# Side chains at a nanobody's interface with a RelE/ParE toxin

A helical tryptophan was the most distinctive residue of this site, with aliphatic and charged side chains around it. It belonged to the target, a bacterial RelE/ParE family toxin from a type II toxin-antitoxin system.

Target sequence: MKYAVRLDPRTWKGIERLPDDIRGRIVRRLKSLEEDPRPPGVAKLSGAEDLYRVRAGDWRIVYAVRDRELVVVVIRIGHRREVYR

Starting nanobody (VHH): EVQLLESGGGEVQPGGSLRLSCAASGFDVEINAMSWYRQAPGKQREWVSYIGVFDIIKYAESVKGRFTISRDNAKNTLYLQMSSLRAEDTAVYYCAKLQYSGGDRFGGEPYFVWGQGTLVTVKP

A model of the two together, with the target as the first chain:
Amino acid sequence: MKYAVRLDPRTWKGIERLPDDIRGRIVRRLKSLEEDPRPPGVAKLSGAEDLYRVRAGDWRIVYAVRDRELVVVVIRIGHRREVYR
Amino acid sequence: EVQLLESGGGEVQPGGSLRLSCAASGFDVEINAMSWYRQAPGKQREWVSYIGVFDIIKYAESVKGRFTISRDNAKNTLYLQMSSLRAEDTAVYYCAKLQYSGGDRFGGEPYFVWGQGTLVTVKP
Repeated sequence: MKYAVRLDPRTWKGIERLPDDIRGRIVRRLKSLEEDPRPPGVAKLSGAEDLYRVRAGDWRIVYAVRDRELVVVVIRIGHRREVYR
Repeated sequence: EVQLLESGGGEVQPGGSLRLSCAASGFDVEINAMSWYRQAPGKQREWVSYIGVFDIIKYAESVKGRFTISRDNAKNTLYLQMSSLRAEDTAVYYCAKLQYSGGDRFGGEPYFVWGQGTLVTVKP
């Protein structure tokens, strides 16, 4: 079962600006969510329906899972020190 | 080393079709947004099409409905399928990768890495 990953243009523009190695880690992590949106080690965030956080190196990806639509909605991507700002 | 090598250009009649290829090396097209640009003689280089990593696709208004951008991740190659060609489509076509300077880990000034281009000539 394969999910579609959706990013708004501002989120993609932020990823585009990253160095190639960091961007590669983030993109490959996001592509893996297409196969399994709740991988081992995922953190489910409290206070929000189906909101999750995964790591790509020192970067954190916060996303929502819409199981009925088979969609992963990327909420934000940031360095671990800046994700909660 | 990042390299882009365009091919598939040639002469066609109005209304004809061509498929351009851009073989990439030194990076993965799968994880990079890619673009096509073109430059007619005596004109500035202009944007034609864009394909994002999650298949967000955009076209210049002048080519919508006639051109299709795609990629083959296994062959590490970008494509531009052109149809219903017109005289104004005559140009050298370039594929491009946006690169950021390596001195700023959160980004820097962008610049393009270009291929050498492939000439498309639509006969009058």

All structures and outcomes here were computed rather than measured, so each verdict on binding was a prediction drawn from a modeled interface. Numbering ran sequentially along each chain, without an antibody scheme. Each candidate was built on the best design so far, called the template, and compared with it.

## CDR1, CDR2 and the target's helical face

The first candidate was p.Asn32Gln/p.Phe54Ile. In the binder, CDR1 Asn32 had hydrogen-bonded to target Arg23, while CDR2 Phe54 lay against target Val5, Leu7, Leu30 and Lys31. In predicted binding, the advantage went to the template. No reliable complex emerged, so the new contacts were unknown. Glutamine may have been too long for the hydrogen bond, or isoleucine too small for the largely hydrophobic patch.

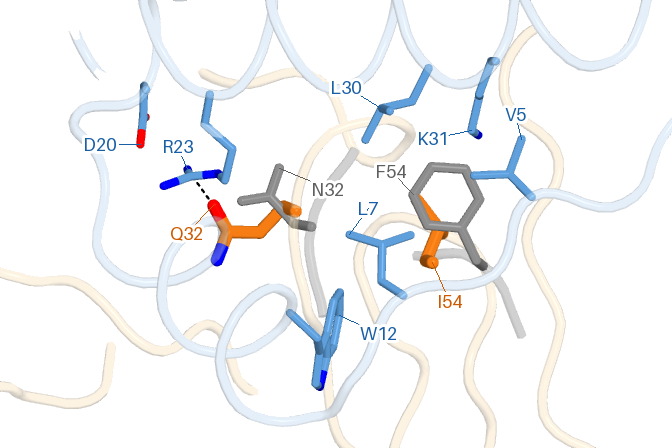
Binder p.Asn32Gln/p.Phe54Ile near target Val5, Leu7, Arg23 and Leu30, with old side chains gray, new ones orange and target residues blue. Each close-up shows one of several predicted models, with close polar atoms joined by dashes; the text follows the consensus of the predictions, so the two can differ.

In p.Phe54His/p.Gly108Ile, the same phenylalanine changed along with CDR3 Gly108, which had grazed target Arg17. Predicted affinity was lower than the template's. The model could not place this binder with confidence. Histidine kept a ring but was smaller and more polar, plausibly a poor match for valine and leucine, though losing a flexible glycine could also have mattered.

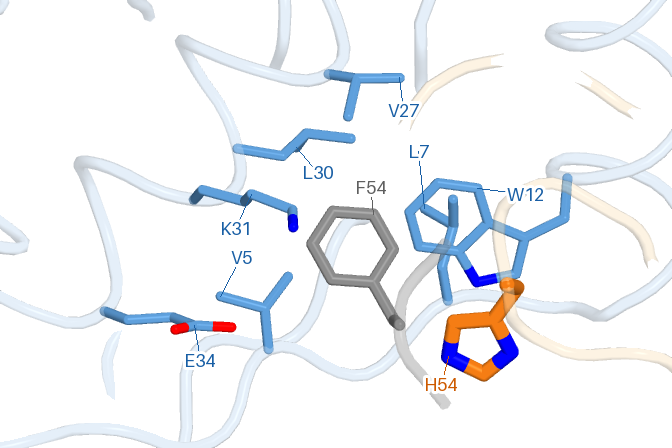
Binder p.Phe54His with target Val5, Leu7, Leu30 and Lys31.

Candidate p.Ile31Ser/p.Asn32Trp altered adjacent CDR1 residues. Ile31 had rested on target Gly24 and Val27, and both its backbone and Asn32 had hydrogen-bonded to target Arg23. Binding was predicted to suffer. The geometry was uncertain, but serine offered less nonpolar surface, and tryptophan may have crowded the arginine.

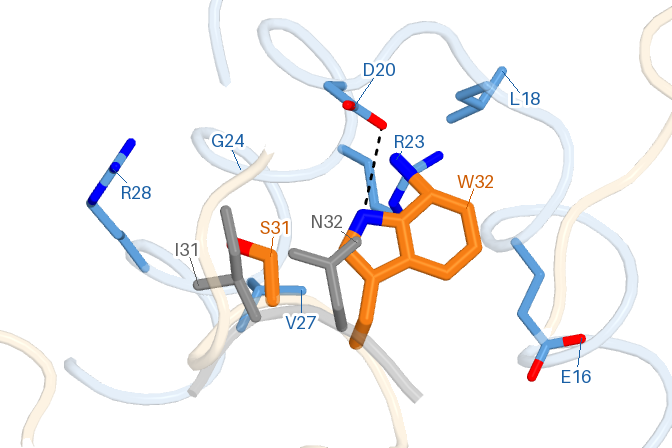
Binder p.Ile31Ser/p.Asn32Trp beside target Arg23, Gly24 and Val27.

Also in CDR1, p.Asp28Thr/p.Ala33Gly replaced an aspartate salt-bridged to target Arg28 and an alanine touching target Trp12. The template held the advantage in computed binding. No dependable pose was found. Losing the charge, losing the methyl group or loosening the backbone could each have contributed.

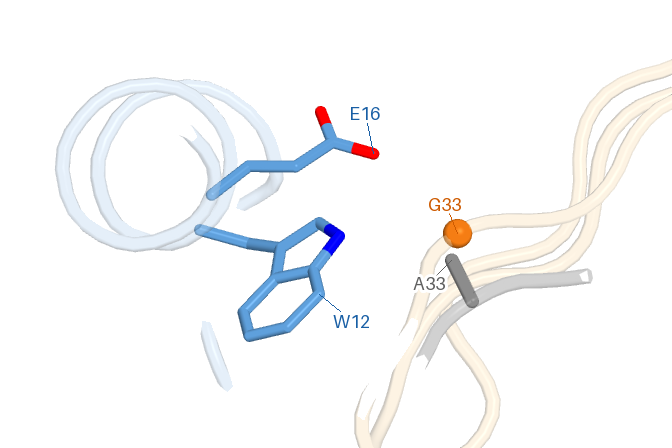
Binder p.Ala33Gly near target Trp12 and Glu16.

Candidate p.Asp28Thr/p.Glu109Asp again changed the partner of target Arg28, now with CDR3 Glu109, which had no lasting target contact. Expected affinity fell below the template's, and the binder's placement was again unclear. The missing charge at position 28 was a reasonable suspect, although that replacement was never tested alone.

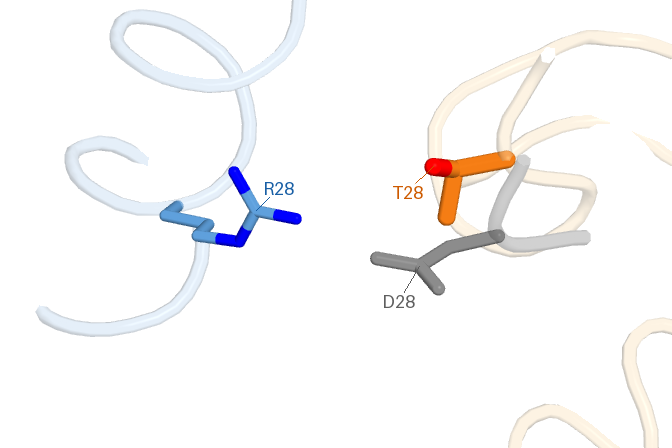
Binder p.Asp28Thr opposite target Arg28.

With p.Val53Asn/p.Tyr100Phe, the replacements fell on CDR2 Val53, which had sat against target Trp12 and Val27, and CDR3 Tyr100, which had lain along target Glu16 and Arg17. Modeled binding suffered. There was no trustworthy structure to inspect, but a polar amide seemed ill suited to valine's hydrophobic neighbors. An effect of the lost tyrosine hydroxyl could not be excluded.

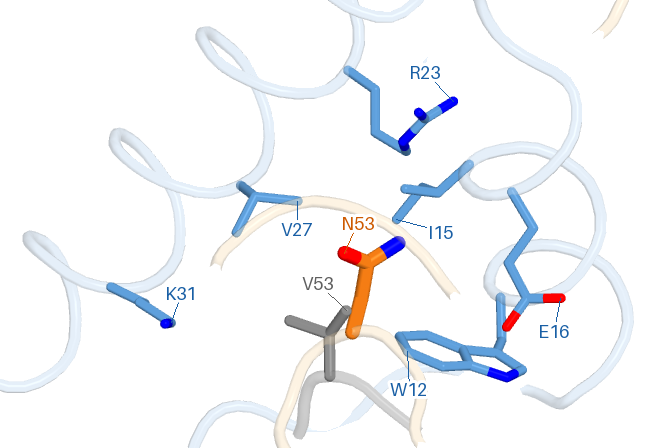
Binder p.Val53Asn among target Trp12, Ile15 and Val27.

Candidate p.Asp28Phe/p.Val53Leu put a ring in place of the acid paired with target Arg28 and lengthened the side chain touching target Trp12 and Val27. The binding prediction favored the template. The complex remained unresolved. Phenylalanine could not form the salt bridge, and leucine may have fitted less well than the compact, beta-branched valine.

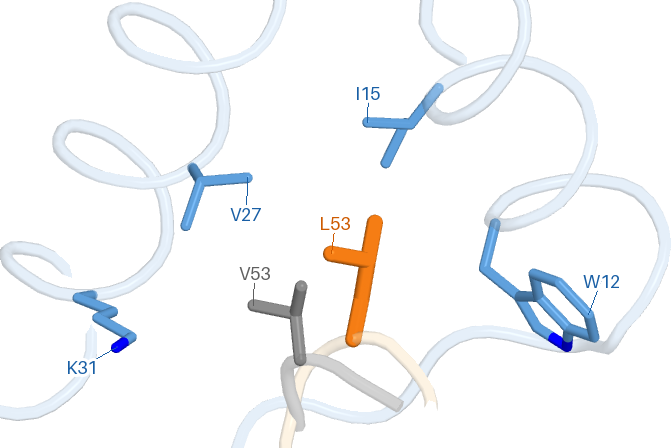
Binder p.Val53Leu with target Trp12, Ile15, Val27 and Lys31.

## The target's Leu18–Pro19 loop and its flanking helices

Both replacements in p.Tyr100Thr/p.Tyr111Arg lay in CDR3. Tyr100 had leaned on target Glu16 and Arg17, whereas Tyr111 had no consistent target partner. Predicted affinity was higher, and this candidate became the template.

Thr100 hydrogen-bonded to the backbone of target Arg17 and nestled against Leu18 and Pro19. Its own backbone hydrogen-bonded to target Asp20, including a link between the main chains. Arg111 found no steady partner. Elsewhere, binder Tyr50 gained a hydrogen bond to target Glu16, while binder Ile31 lost its bond to Arg23 and its contact with Gly24. The smaller threonine probably let CDR3 approach the target backbone, though an indirect contribution from Arg111 remained possible.

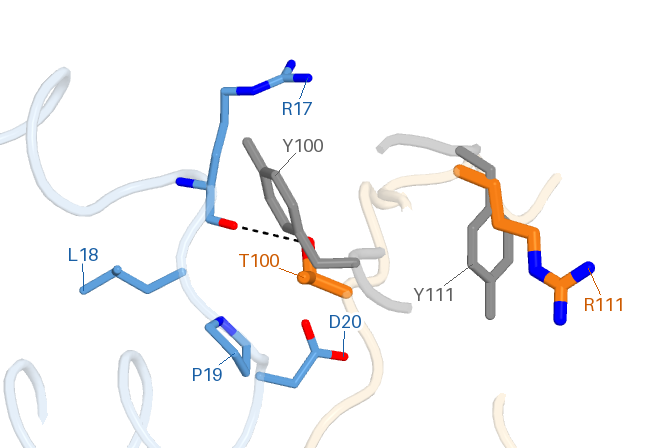
Binder p.Tyr100Thr/p.Tyr111Arg, with the designs superimposed, near target Arg17, Leu18, Pro19 and Asp20.

On this template, p.Ile31Ser/p.Val53Leu changed the isoleucine now touching target Val27, Arg28 and Lys31, and the valine touching target Trp12 and Val27. Binding was predicted to suffer badly. No credible pose resulted. Shrinking one neighbor of target Val27 while enlarging another may have spoiled the fit along that helix.

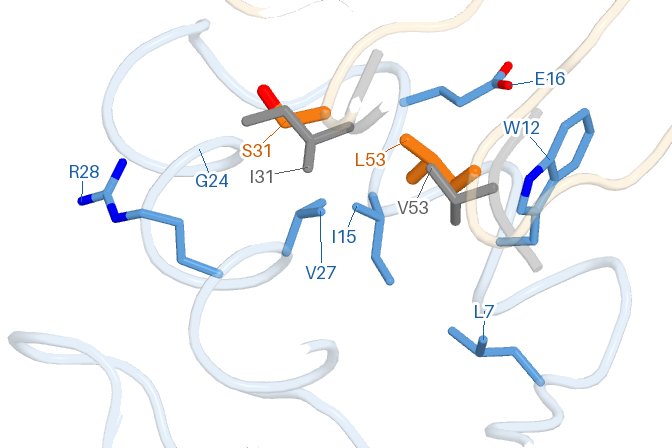
Binder p.Ile31Ser/p.Val53Leu facing target Trp12, Val27 and Arg28.

Candidate p.Ile56Asn/p.Thr100Pro replaced CDR2 Ile56, which had touched target Trp12, and the threonine bonded to target Arg17 and Asp20. The template had a large advantage in predicted binding. The new contacts could not be established. Proline lacked both a backbone NH and a hydroxyl, so it probably could not reproduce threonine's hydrogen bonds, while asparagine offered the tryptophan less hydrophobic cover.

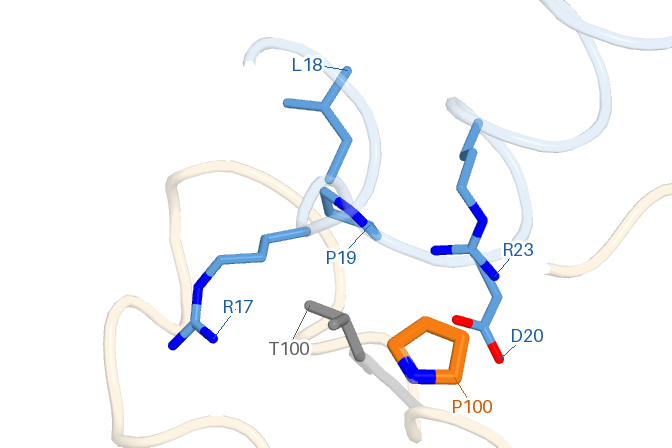
Binder p.Thr100Pro, with the designs superimposed, near target Arg17, Leu18, Pro19 and Asp20.

In p.Ile31Met/p.Leu98Ile, both positions stayed hydrophobic. Ile31 had contacted target Val27, Arg28 and Lys31, and CDR3 Leu98 had skimmed target Glu16, Arg17, Asp20 and Arg23. Computed affinity was lower than the template's. Met31 kept the same partners, and Ile98 lost only the faint Arg17 contact. These contacts did little to explain the result, though methionine's flexibility may have carried a cost.

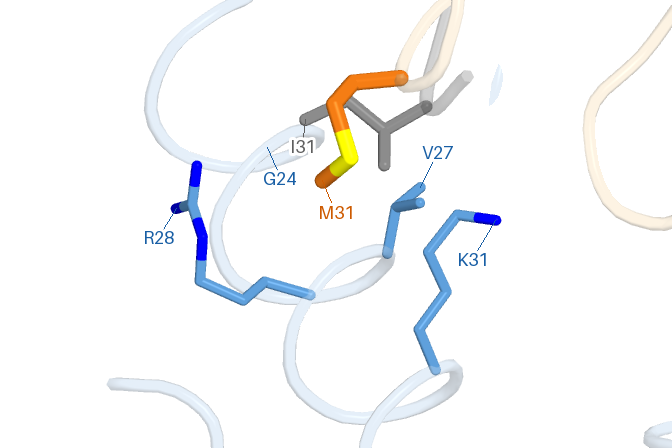
Binder p.Ile31Met alongside target Gly24, Val27, Arg28 and Lys31.

Candidate p.Glu30Tyr/p.Asp104Asn replaced two binder acids. CDR1 Glu30 had lain against target Lys31 in a salt bridge, and CDR3 Asp104 had just reached target Ile22. With this pair, modeled binding suffered. Tyr30 still touched the lysine, Asn104 brushed target Pro19, and the backbone of binder Val53 gained a hydrogen bond to target Lys31. That gain perhaps failed to repay the lost charge pair.

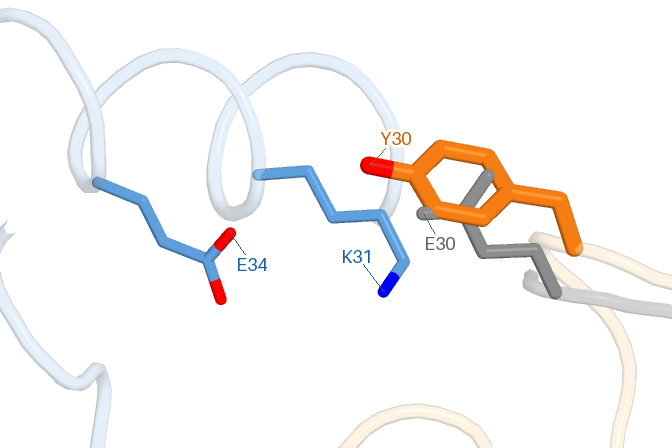
Binder p.Glu30Tyr next to target Lys31 and Glu34.

Next, p.Thr100Tyr/p.Gly102Ser restored tyrosine where threonine had engaged target Arg17 through Asp20, and changed a CDR3 glycine that had grazed target Pro19. The predicted advantage stayed with the template. Tyr100 only rested on Arg17, without threonine's hydrogen bonds, while Ser102 kept the light Pro19 contact. Since Arg111 was still present, this supported a role for Thr100, although the serine prevented a clean test.

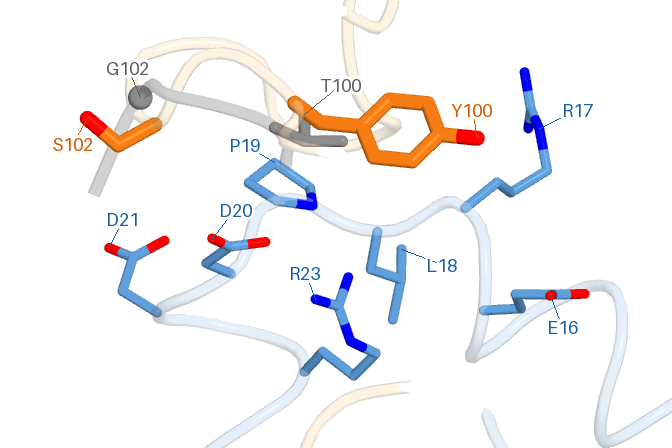
Binder p.Thr100Tyr/p.Gly102Ser by target Arg17, Leu18, Pro19 and Asp20.

Candidate p.Val53Leu/p.Thr100Tyr combined that reversion at the target loop with a change to the valine beside target Trp12 and Val27. Expected affinity was far lower than the template's. The model settled on no convincing arrangement. Disturbing CDR2 packing and CDR3 hydrogen bonding together may have left too little to position the binder.

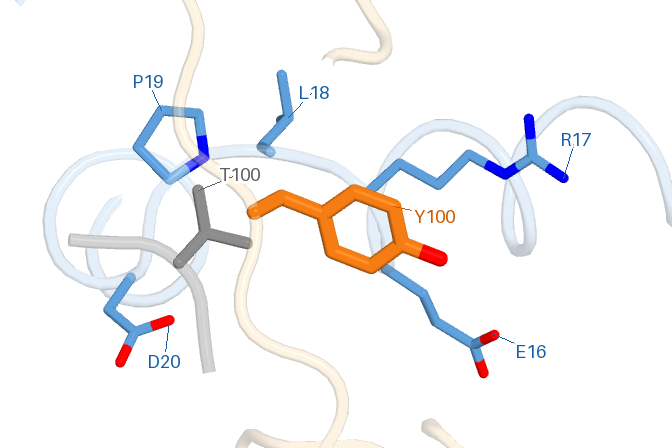
Binder p.Thr100Tyr with the target stretch from Glu16 to Asp20.

## Around target Trp12 and Arg23

In p.Gly52Phe/p.Asp104Gly, both original residues had made only glancing contacts, CDR2 Gly52 with target Trp12 and CDR3 Asp104 with target Ile22. Binding was predicted to improve greatly, and both replacements entered the template.

The pose shifted, with Phe52 lying against target Trp12, Ile15, Glu16 and Arg23, while Gly104 had no stable contact. Binder Ile31 regained its backbone bond to target Arg23 and left Arg28, and binder Ala33 met target Glu16. At target Trp12, binder Tyr50 traded a hydrogen bond for packing, and Val53 lost contact. The new ring probably filled space that glycine had left empty, burying nonpolar surface, although Gly104 might also have helped CDR3 adjust.

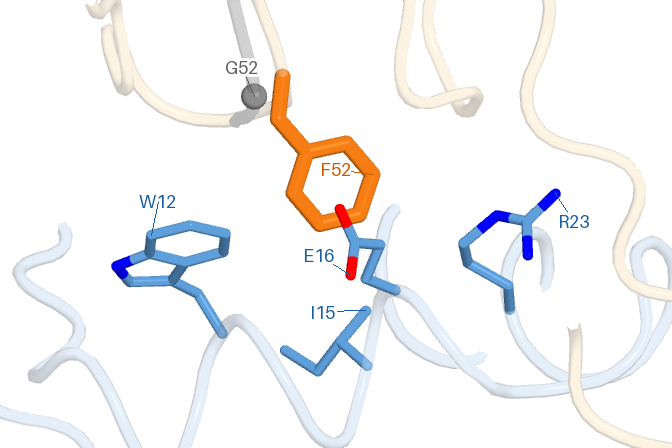
Binder p.Gly52Phe with target Trp12, Ile15, Glu16 and Arg23.

Candidate p.Ile31Asn/p.Ile56Val changed two isoleucines. Ile31 now touched target Gly24 and Val27 besides bonding to Arg23, and Ile56 lay on target Trp12. In computed binding, the template had the advantage. Asn31 kept the backbone bond and the Val27 contact but lost Gly24, and Val56 still reached the tryptophan. Reduced hydrophobic coverage at either position was a plausible cause.

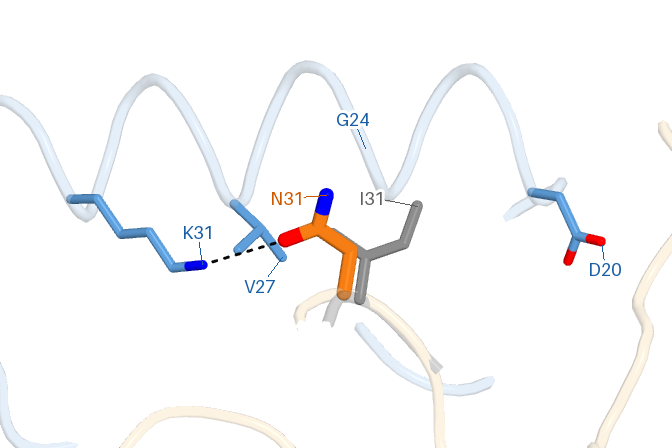
Binder p.Ile31Asn near target Asp20, Gly24, Val27 and Lys31.

With p.Ile56Trp/p.Thr100Asn, the isoleucine on target Trp12 changed along with the threonine, which in this pose hydrogen-bonded to target Asp20 and the Leu18 backbone. Predicted affinity was lower than the template's.

Trp56 still met Trp12. Asn100 bonded to the Arg17 backbone and, through its own backbone, to Asp20, while touching Leu18 and Pro19. Binder Arg105 and Pro110 picked up target His79 and Arg17, respectively. However, binder Ile31 lost its bond to Arg23, Ala33 left Glu16, and Phe54 left Val27. Accommodating the larger side chains may have loosened the center of the interface more than the CDR3 contacts could offset.

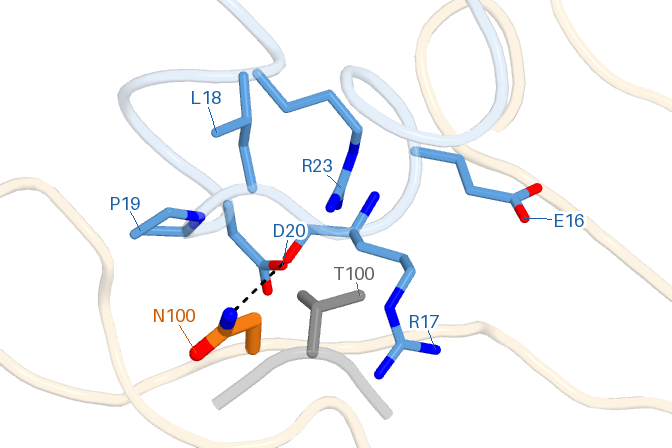
Binder p.Thr100Asn beside target Arg17, Leu18, Pro19 and Asp20.

## The whole interface

The best design carried p.Gly52Phe/p.Tyr100Thr/p.Asp104Gly/p.Tyr111Arg. It was predicted to bind far better than the starting nanobody, and its interface was modeled with confidence.

Final sequence: EVQLLESGGGEVQPGGSLRLSCAASGFDVEINAMSWYRQAPGKQREWVSYIFVFDIIKYAESVKGRFTISRDNAKNTLYLQMSSLRAEDTAVYYCAKLQTSGGGRFGGEPRFVWGQGTLVTVKP

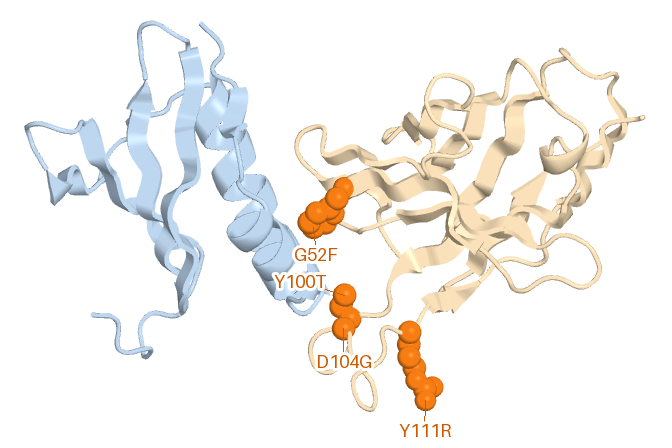
The final complex, with the target pale blue, the binder pale orange and side chains that differed from the start as orange spheres.

Because replacements always came in pairs, preferences at single positions were inferences. The predictions favored a hydrophobic CDR2, with Phe52 beside target Trp12 and Ile15, Phe54 over target Val5, Leu7 and Leu30, and compact Val53 on target Val27. Binder Tyr50 and Ile56 added cover for the tryptophan, and CDR1 Ile31 supplied a branched nonpolar side chain at target Gly24 and Val27.

Around that core, they favored matched polar partners. Small, hydroxyl-bearing Thr100 engaged the target's Leu18 backbone and Asp20, Asn32 bonded to target Arg23, and Glu30 and Lys97 formed salt bridges with target Lys31 and Asp20, respectively. Gly104 and Arg111 had no demonstrated direct role.

The predictions disfavored candidates that made the hydrophobic positions polar, removed a salt-bridging CDR1 acid, or exchanged Thr100 for tyrosine, proline or asparagine. Candidates with longer or bulkier side chains at binder positions 31, 32, 53 or 56 also fared worse. Added bulk at the interface was favored where a glycine had apparently left room beside the target's tryptophan.